The target was the putative catalytic core domain-containing protein of the MazG NTP pyrophosphohydrolase family from Eubacteriales. Its binding site was a largely helical, acidic surface interspersed with hydrophobic patches.

Target sequence: MDIKAYEDFLQIVDSIAGSEMSFRYEVERERGYQIVKSAINEAKELGGFGERRIALENLLDILSEVGLFLSIEQINIADRAFGIPKNMNEEILIDYYKKNLVKN

Starting 91-residue minibinder: NVEDIRKKNEKLKKIIDRMFGRSVELILEGIESLNNNDDDDDDDDDRERKRARLRARLRRIIRNIRRLMKKIEKGEEEIEEEERRRRRDDD

Predicted starting complex, target first:
């Protein structure tokens, strides 16, 4: 895993203001914001235990379920963080995001 | 030392509890979405895709929890080994 890309991705998502978050589904903005912030904190904690791949996988699962749109550049940072080779689940998560949740 | 391992294991247990609780909440919301969009939509393929995503999410979460539980189990083994060592030294 590329640790710098991992940390960059966490920081990027953590720095998105709640008013700037765009969600695919009709959800209360405050609840979606709280879920994203909680997921980032969980990822940071897991990363502190050396489980950065689990942390990133879980984070992307949560972000994709709440439907948070990200730019292609932001998604590519997460893709780079998994590195090469990616396992099947990591590939599925990145491909789903690139296909379904790209912000223009 | 033993106390540091115990603190680490307690933090991991809390993270696992949050992951499981969040996973159930999100899966239940997904199921409710499938039920609420029933019969008015000809998107049977969309419903099957969403069902597949929920299954894959559940499998990923279970796998990841199992991996974290193994980490906790290793910590418990290290504590027990250290306690055996201390008992031998006291004799």
């Amino acid at each position: 895993m590329d640790i710098k890309a991992y940390e960059d991705f966490l920081q990027i998502v953590d720095s998105i203001a709640g008013s700037e978050m765009s969600f695919r589904y009709e959800v209360e903005r405050e609840r979606g914001y709280q879920i994203v912030k909680s997921a980032i904190n969980e990822a940071k904690e897991l990363g502190g235990f050396g489980e950065r791949r689990i942390a990133l996988e879980n984070l992307l699962d949560i972000l994709s379920e709440v439907g948070l749109f990200l730019s292609i550049e932001q998604i590519n940072i997460a893709d780079r963080a998994f590195g090469i080779p990616k396992n099947m689940n990591e590939e599925i998560l990145i491909d789903y995001y690139k296909k379904n949740l790209v912000k223009n | 030392n033993v106390e540091d391992i115990r603190k680490k294991n307690e933090k991991l247990k809390k993270i696992i509890d949050r992951m499981f609780g969040r996973s159930v909440e999100l899966i239940l919301e997904g199921i409710e979405s499938l039920n609420n969009n029933d019969d008015d939509d000809d998107d049977d393929d969309d419903r099957e895709r969403k069902r597949a995503r929920l299954r894959a999410r559940l499998r990923r979460i279970i796998r990841n929890i199992r991996r974290l539980m193994k980490k906790i189990e290793k910590g418990e083994e290290e504590i027990e080994e250290e306690e055996r060592r201390r008992r031998r030294d006291d004799d």

All structures and effects on binding described here were computed, not measured.

The starting binder engaged the site through two helices. On helix 1, K8, K11, L12 and I15 surrounded target F49, while R18 and R22 paired with target E45 and E42. On helix 2, R57, R60, R63, R67 and K71 ran along an acidic track formed by target E65, D61, E57 and E51. Each variant was built on and compared with the reference, the best design up to that point. All swaps were in the binder.

Introducing I15Y/R67H was predicted to lower binding. Binder I15 had rested against target E45, L46 and F49; the tyrosine kept only L46 of these and added a hydrogen bond to target N58. Binder H67 stayed against target I54 but replaced the salt bridge to E51 with a hydrogen bond. Poorer packing around target F49 was a plausible cause, although this variant alone could not separate the swaps.

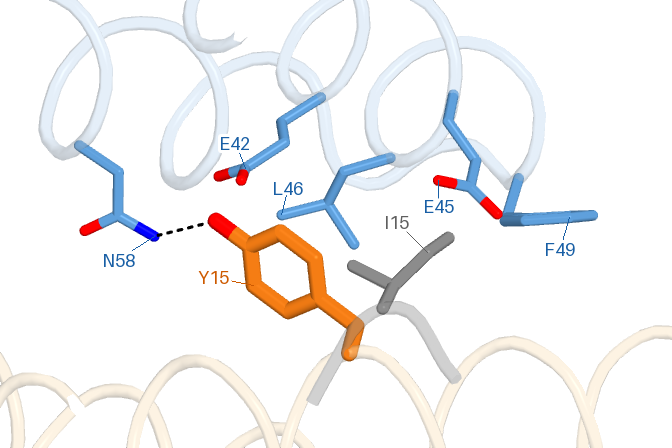
I15Y beside target E45, L46, F49 and N58, with the old side chain in gray, the new one in orange and target residues in blue. These views use one predicted model apiece and draw its polar contacts as dashes; some don't hold up in repeat predictions, and the text doesn't count them.

The R63Y variant was computed to be strongly detrimental. The salt bridge from binder R63 to target E57 disappeared, and the tyrosine only grazed target N89. Binder R60 also lost its packing against E57. A neutral ring was apparently a poor substitute for a long cationic side chain facing this carboxylate.

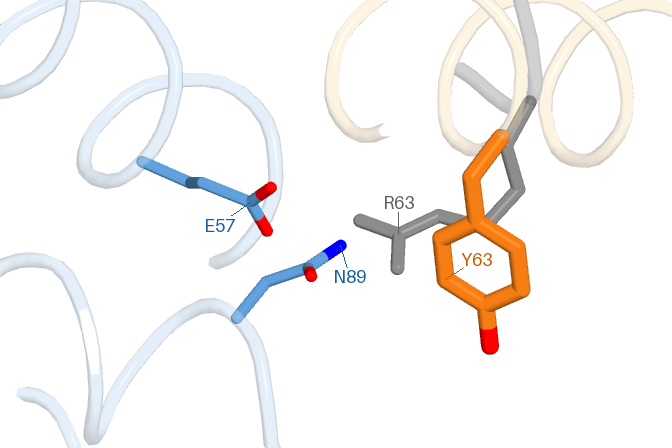
R63Y with target E57 and N89.

In silico, R57Q/K71R left affinity about the same, and the reference was kept. Binder Q57 exchanged salt bridges with target D61 and E65 for hydrogen bonds to D61 and S64. Binder R71 preserved the pairing with target E51 and reached the backbone of F49. A new salt bridge from binder R53 to target E65 may have helped offset the missing charge.

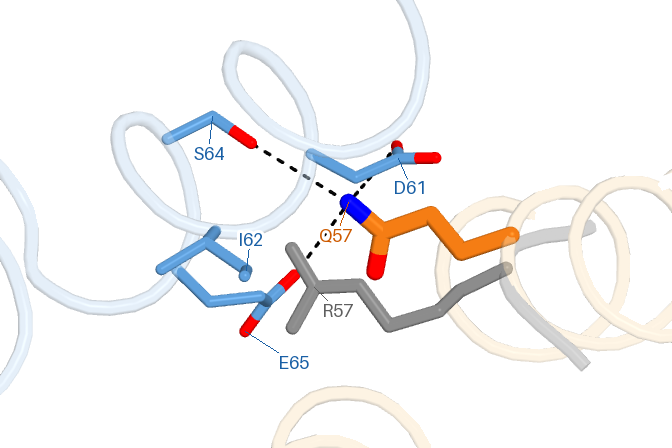
R57Q with target D61, I62, S64 and E65.

L12E was highly unfavorable for predicted binding. Binder L12 had lain against the ring of target F49, and a carboxylate would be expected to suit that nonpolar surface poorly. The variant could not be placed reliably on the target, so its new contacts remained unknown.

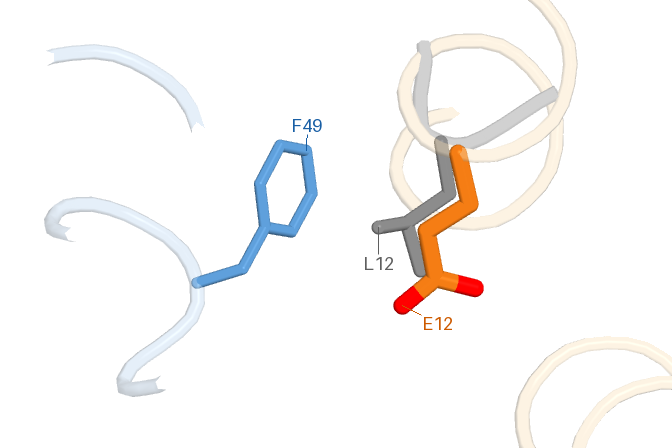
L12E near target F49, with the variant overlaid on the earlier design's pose.

For the R63V variant, the modelled interface bound far worse. The short valine made no persistent contact with the target, and the salt bridge to target E57 was again absent. Since small and large neutral residues both fared badly, loss of the charge pair was a likelier explanation than crowding.

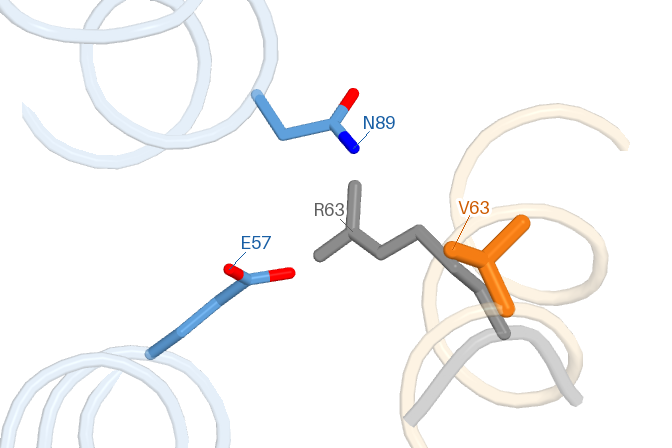
R63V with target E57 and N89.

Introducing R57Q/K71N was predicted to leave binding roughly intact, and the reference did not change. This time binder Q57 only brushed target D61, S64 and E65, while binder N71 held target E51 through a hydrogen bond. Elsewhere, binder R18 gained a salt bridge to target E42 and binder I15 slipped off target F49. The charges at binder positions 57 and 71 thus seemed dispensable in this background.

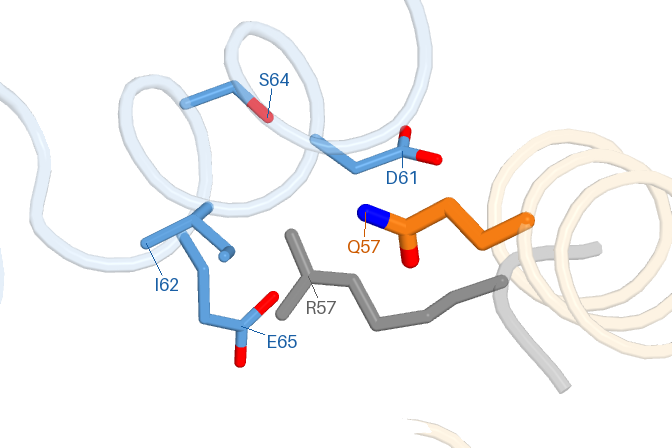
R57Q alongside target D61, S64 and E65.

Assessed alone, R67H was beneficial for computed binding and became the reference. The histidine retained the arginine's packing on target I54 and hydrogen-bonded to the target loop residue E51 in place of the salt bridge. Binder R60 gained a hydrogen bond to target N89. A compact polar ring may have suited a spot where binder K71 already supplied a countercharge. The result also pointed to I15Y as the liability in I15Y/R67H.

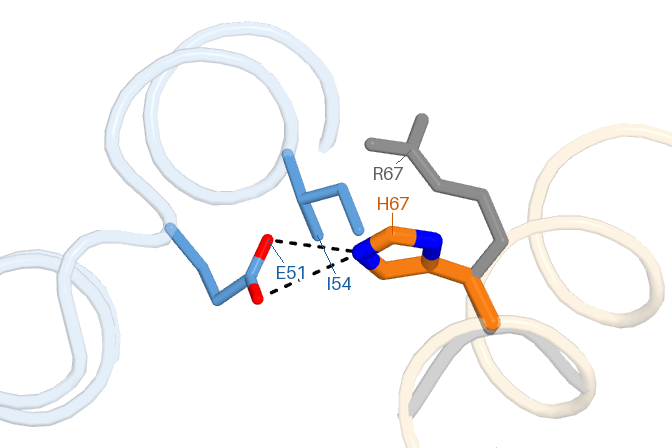
R67H with target E51 and I54.

In silico, R18Q/K50E lowered affinity sharply. Binder R18 had formed a salt bridge with target E45, whereas the glutamine scarcely reached target E42. Binder position 50, on helix 2, had no stable target contact before or after. Both swaps made the binder less positive opposite an acidic site, so longer-range electrostatics may have added to the cost of the broken pair.

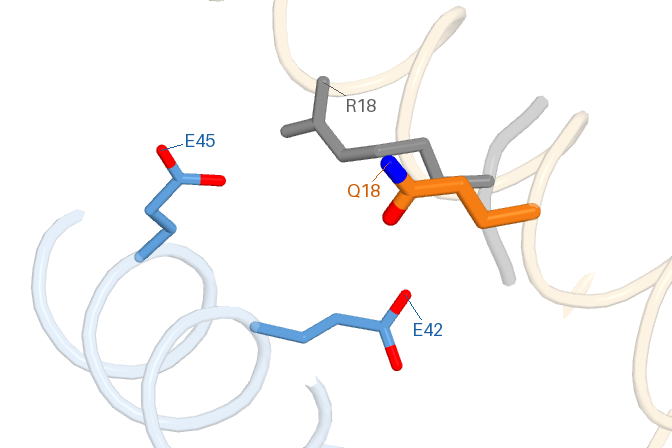
R18Q with target E42 and E45.

L26Y/R53Y was favorable for predicted binding and joined R67H in the reference. Binder R53 had contacted only target Y96; the tyrosine packed against both L93 and Y96 and hydrogen-bonded to target D61 and S64. On helix 1, binder Y26 kept the leucine's contact with target E65 but not with I35. The pose shifted, bringing binder R49 against target K99 and binder K50 against target Y96. The combined ring and hydroxyl of Y53 looked well matched to this mixed surface, but neither swap was tested alone.

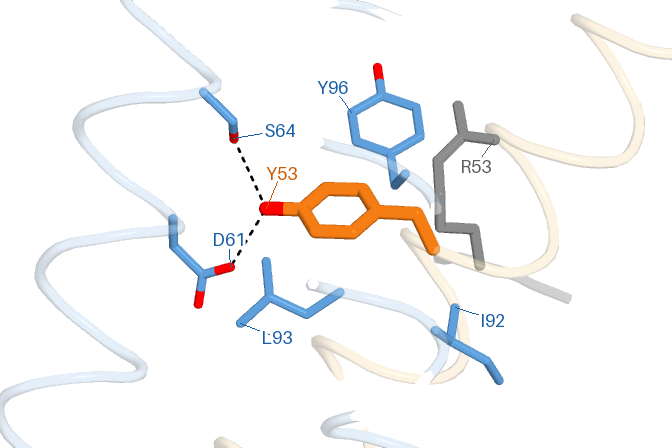
R53Y with target D61, S64, L93 and Y96, with the old binder overlaid on the new pose.

For the K11R/I15L variant, the interface was predicted to bind much worse. Binder R11 still lay against target F49, and binder L15 kept the isoleucine's partners while adding target E42. Binder R22 lost contact with target I62, and binder K71 its packing on target F49. These modest changes did not explain the size of the drop.

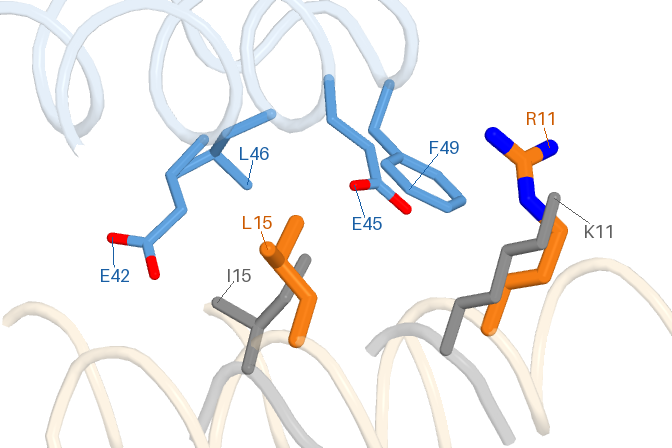
K11R and I15L with target E42, E45, L46 and F49.

Introducing M19F/R22Y greatly reduced modelled binding. Binder M19 had only skimmed target L46, I54 and N58, and the phenylalanine settled against N58. Binder R22 had paired with target E42 and leaned on I62, but the tyrosine found no lasting partner. Losing those interactions was a likely cost, though the rigid ring at position 19 may also have contributed.

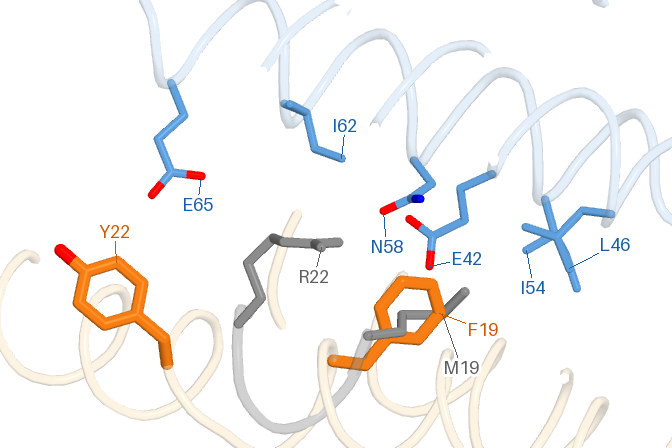
M19F and R22Y with target E42, L46, I54, N58 and I62.

The computed verdict on Y53F/R57S was detrimental. Binder F53 stayed against target L93 and Y96 but, lacking a hydroxyl, could not hydrogen-bond to D61 or S64. Binder S57 offered a hydrogen bond to target D61 in place of salt bridges to D61 and E65. Both swaps thinned the same polar network, and either could have been responsible.

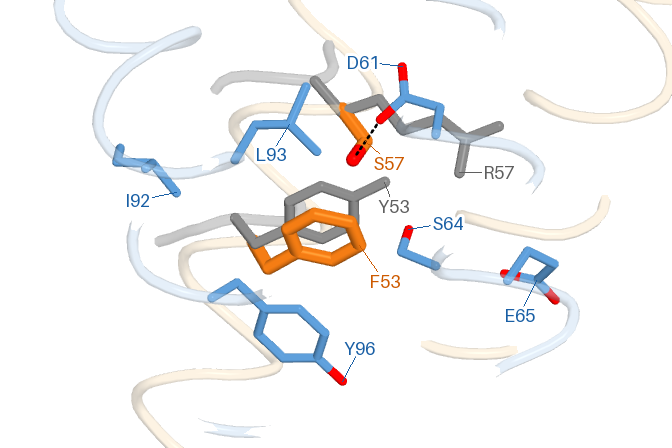
Y53F and R57S with target D61, S64, E65, L93 and Y96.

In silico, M19A caused a large loss of affinity. Like the methionine, the alanine made only glancing contacts, in its case with target E42 and N58, so direct interactions explained little. Nearby, binder I15 lost target E45 and binder R22 lost target I62. The flexible methionine may have supported its neighbors in a way that alanine, and perhaps phenylalanine, could not.

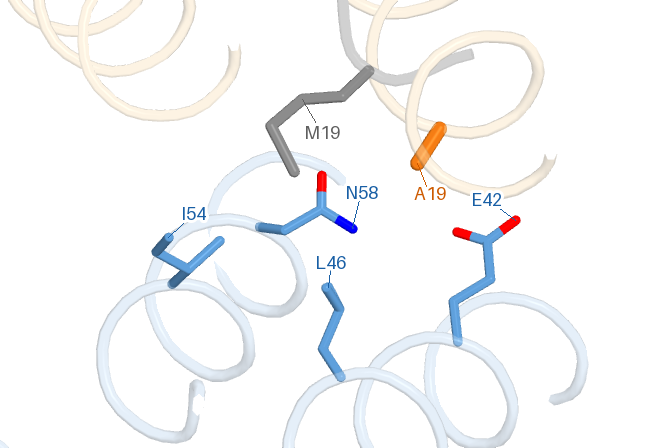
M19A with target E42, L46, I54 and N58.

L12E, applied to the updated reference, was unfavorable for predicted binding. Here the glutamate lay against target F49 as the leucine had, while binder K71 lost its packing on that ring. The penalty was smaller than before but again consistent with the cost of placing a charge beside an aromatic face.

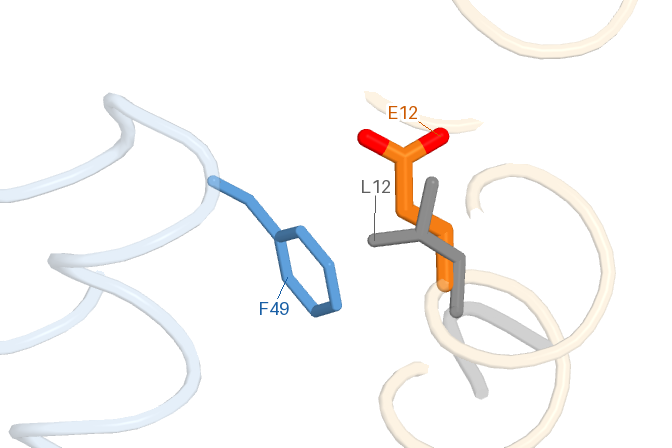
L12E with target F49.

For the L12R/L68F variant, the computed interface bound far more weakly. Binder R12 remained on target F49, and binder F68 kept target E51 but traded I54 for F49. Along helix 1, binder R18 lost its salt bridge to target E42 and binder R22 its contact with target I62. Larger residues converging on F49 may have disturbed the fit, though their separate effects were unresolved.

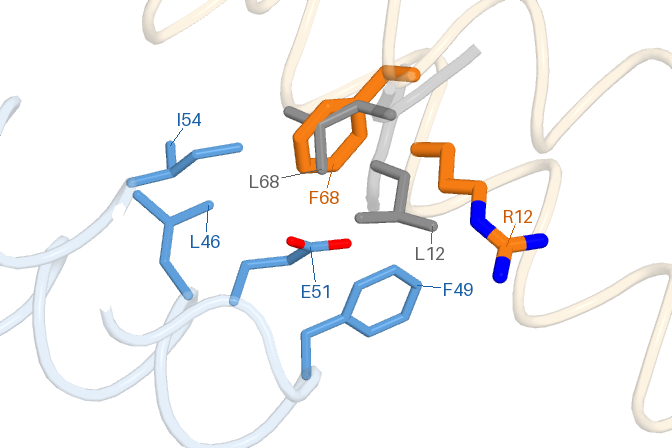
L12R and L68F with target L46, F49, E51 and I54.

Introducing R49E/Y53F lowered predicted binding. Binder E49 turned a like-charge encounter with target K99 into a salt bridge. However, binder F53 again lacked the hydrogen bonds to target D61 and S64, and binder R57 lost its salt bridge to D61. The decline of both variants containing Y53F suggested, without proving, that the hydroxyl mattered.

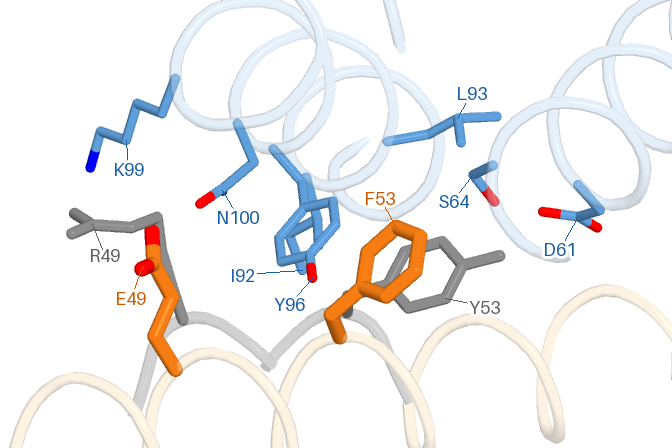
R49E and Y53F with target D61, S64, L93, Y96 and K99.

The L12W/R59Q variant was calculated to be detrimental. Binder W12 extended beyond target F49 to L46 and E51, while binder K71 lost both its packing and its backbone hydrogen bond to F49. Binder Q59 kept only a faint version of the arginine's contact with target N89. The bulky indole may have displaced K71, but a cost from R59Q could not be excluded.

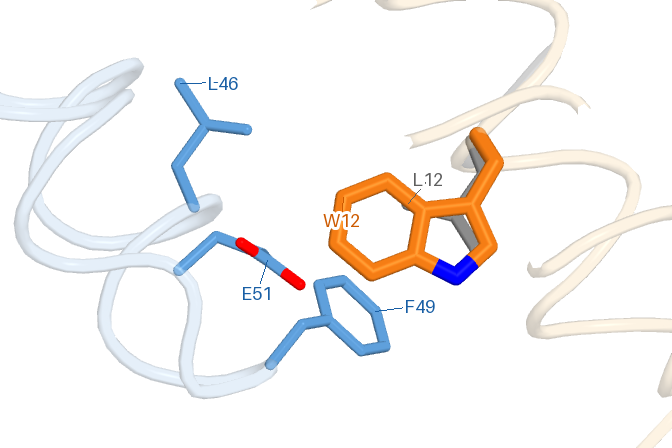
L12W with target L46, F49 and E51.

In silico, R22Y/Y53E reduced affinity steeply. Binder Y22 touched target I62 but could not form the salt bridge to E42. Binder E53 kept only target Y96, losing L93 and the hydrogen bonds to D61 and S64. A carboxylate near target D61 was probably also repulsive, although the swaps were not separated.

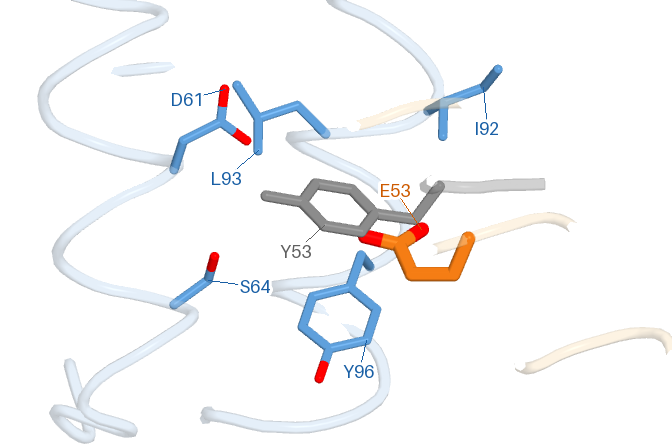
Y53E with target D61, S64, L93 and Y96.

The best design overall carried L26Y/R53Y/R67H. It had a confidently modelled interface and was predicted to bind far better than the starting binder.

Final sequence: NVEDIRKKNEKLKKIIDRMFGRSVEYILEGIESLNNNDDDDDDDDDRERKRAYLRARLRRIIRNIRHLMKKIEKGEEEIEEEERRRRRDDD

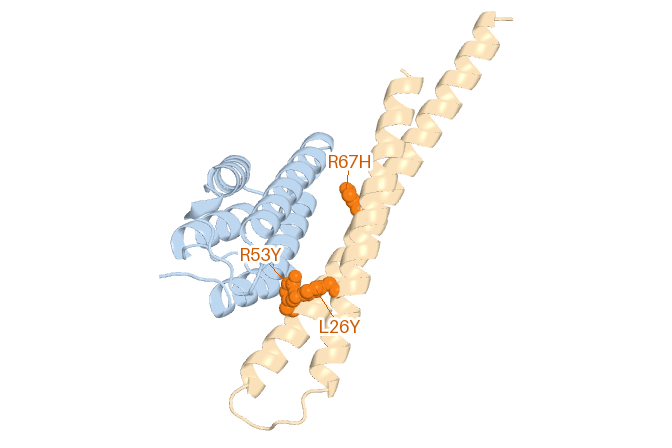
The final complex, with the target in pale blue, the binder in pale orange and the L26Y, R53Y and R67H side chains as orange spheres.

Taken together, the predictions favored a binder that met the target's acids with cationic side chains and its hydrophobic patches with closely fitted ones. On binder helix 1, this meant aliphatic L12 and I15 against target F49, methionine at position 19, and R18 and R22 facing target E42 and E45, the arginines being supported only by paired swaps. On binder helix 2, it meant R63 opposite target E57, histidine at position 67 beside target E51 and I54, and tyrosine at position 53, introduced along with Y26, linking target L93 and Y96 to D61 and S64. Binder positions 57 and 71 accepted neutral amides in the starting background. The predictions argued against charge at position 12, extra bulk around target F49, truncation of binder M19, neutral replacements for R63 and removal of the Y53 hydroxyl.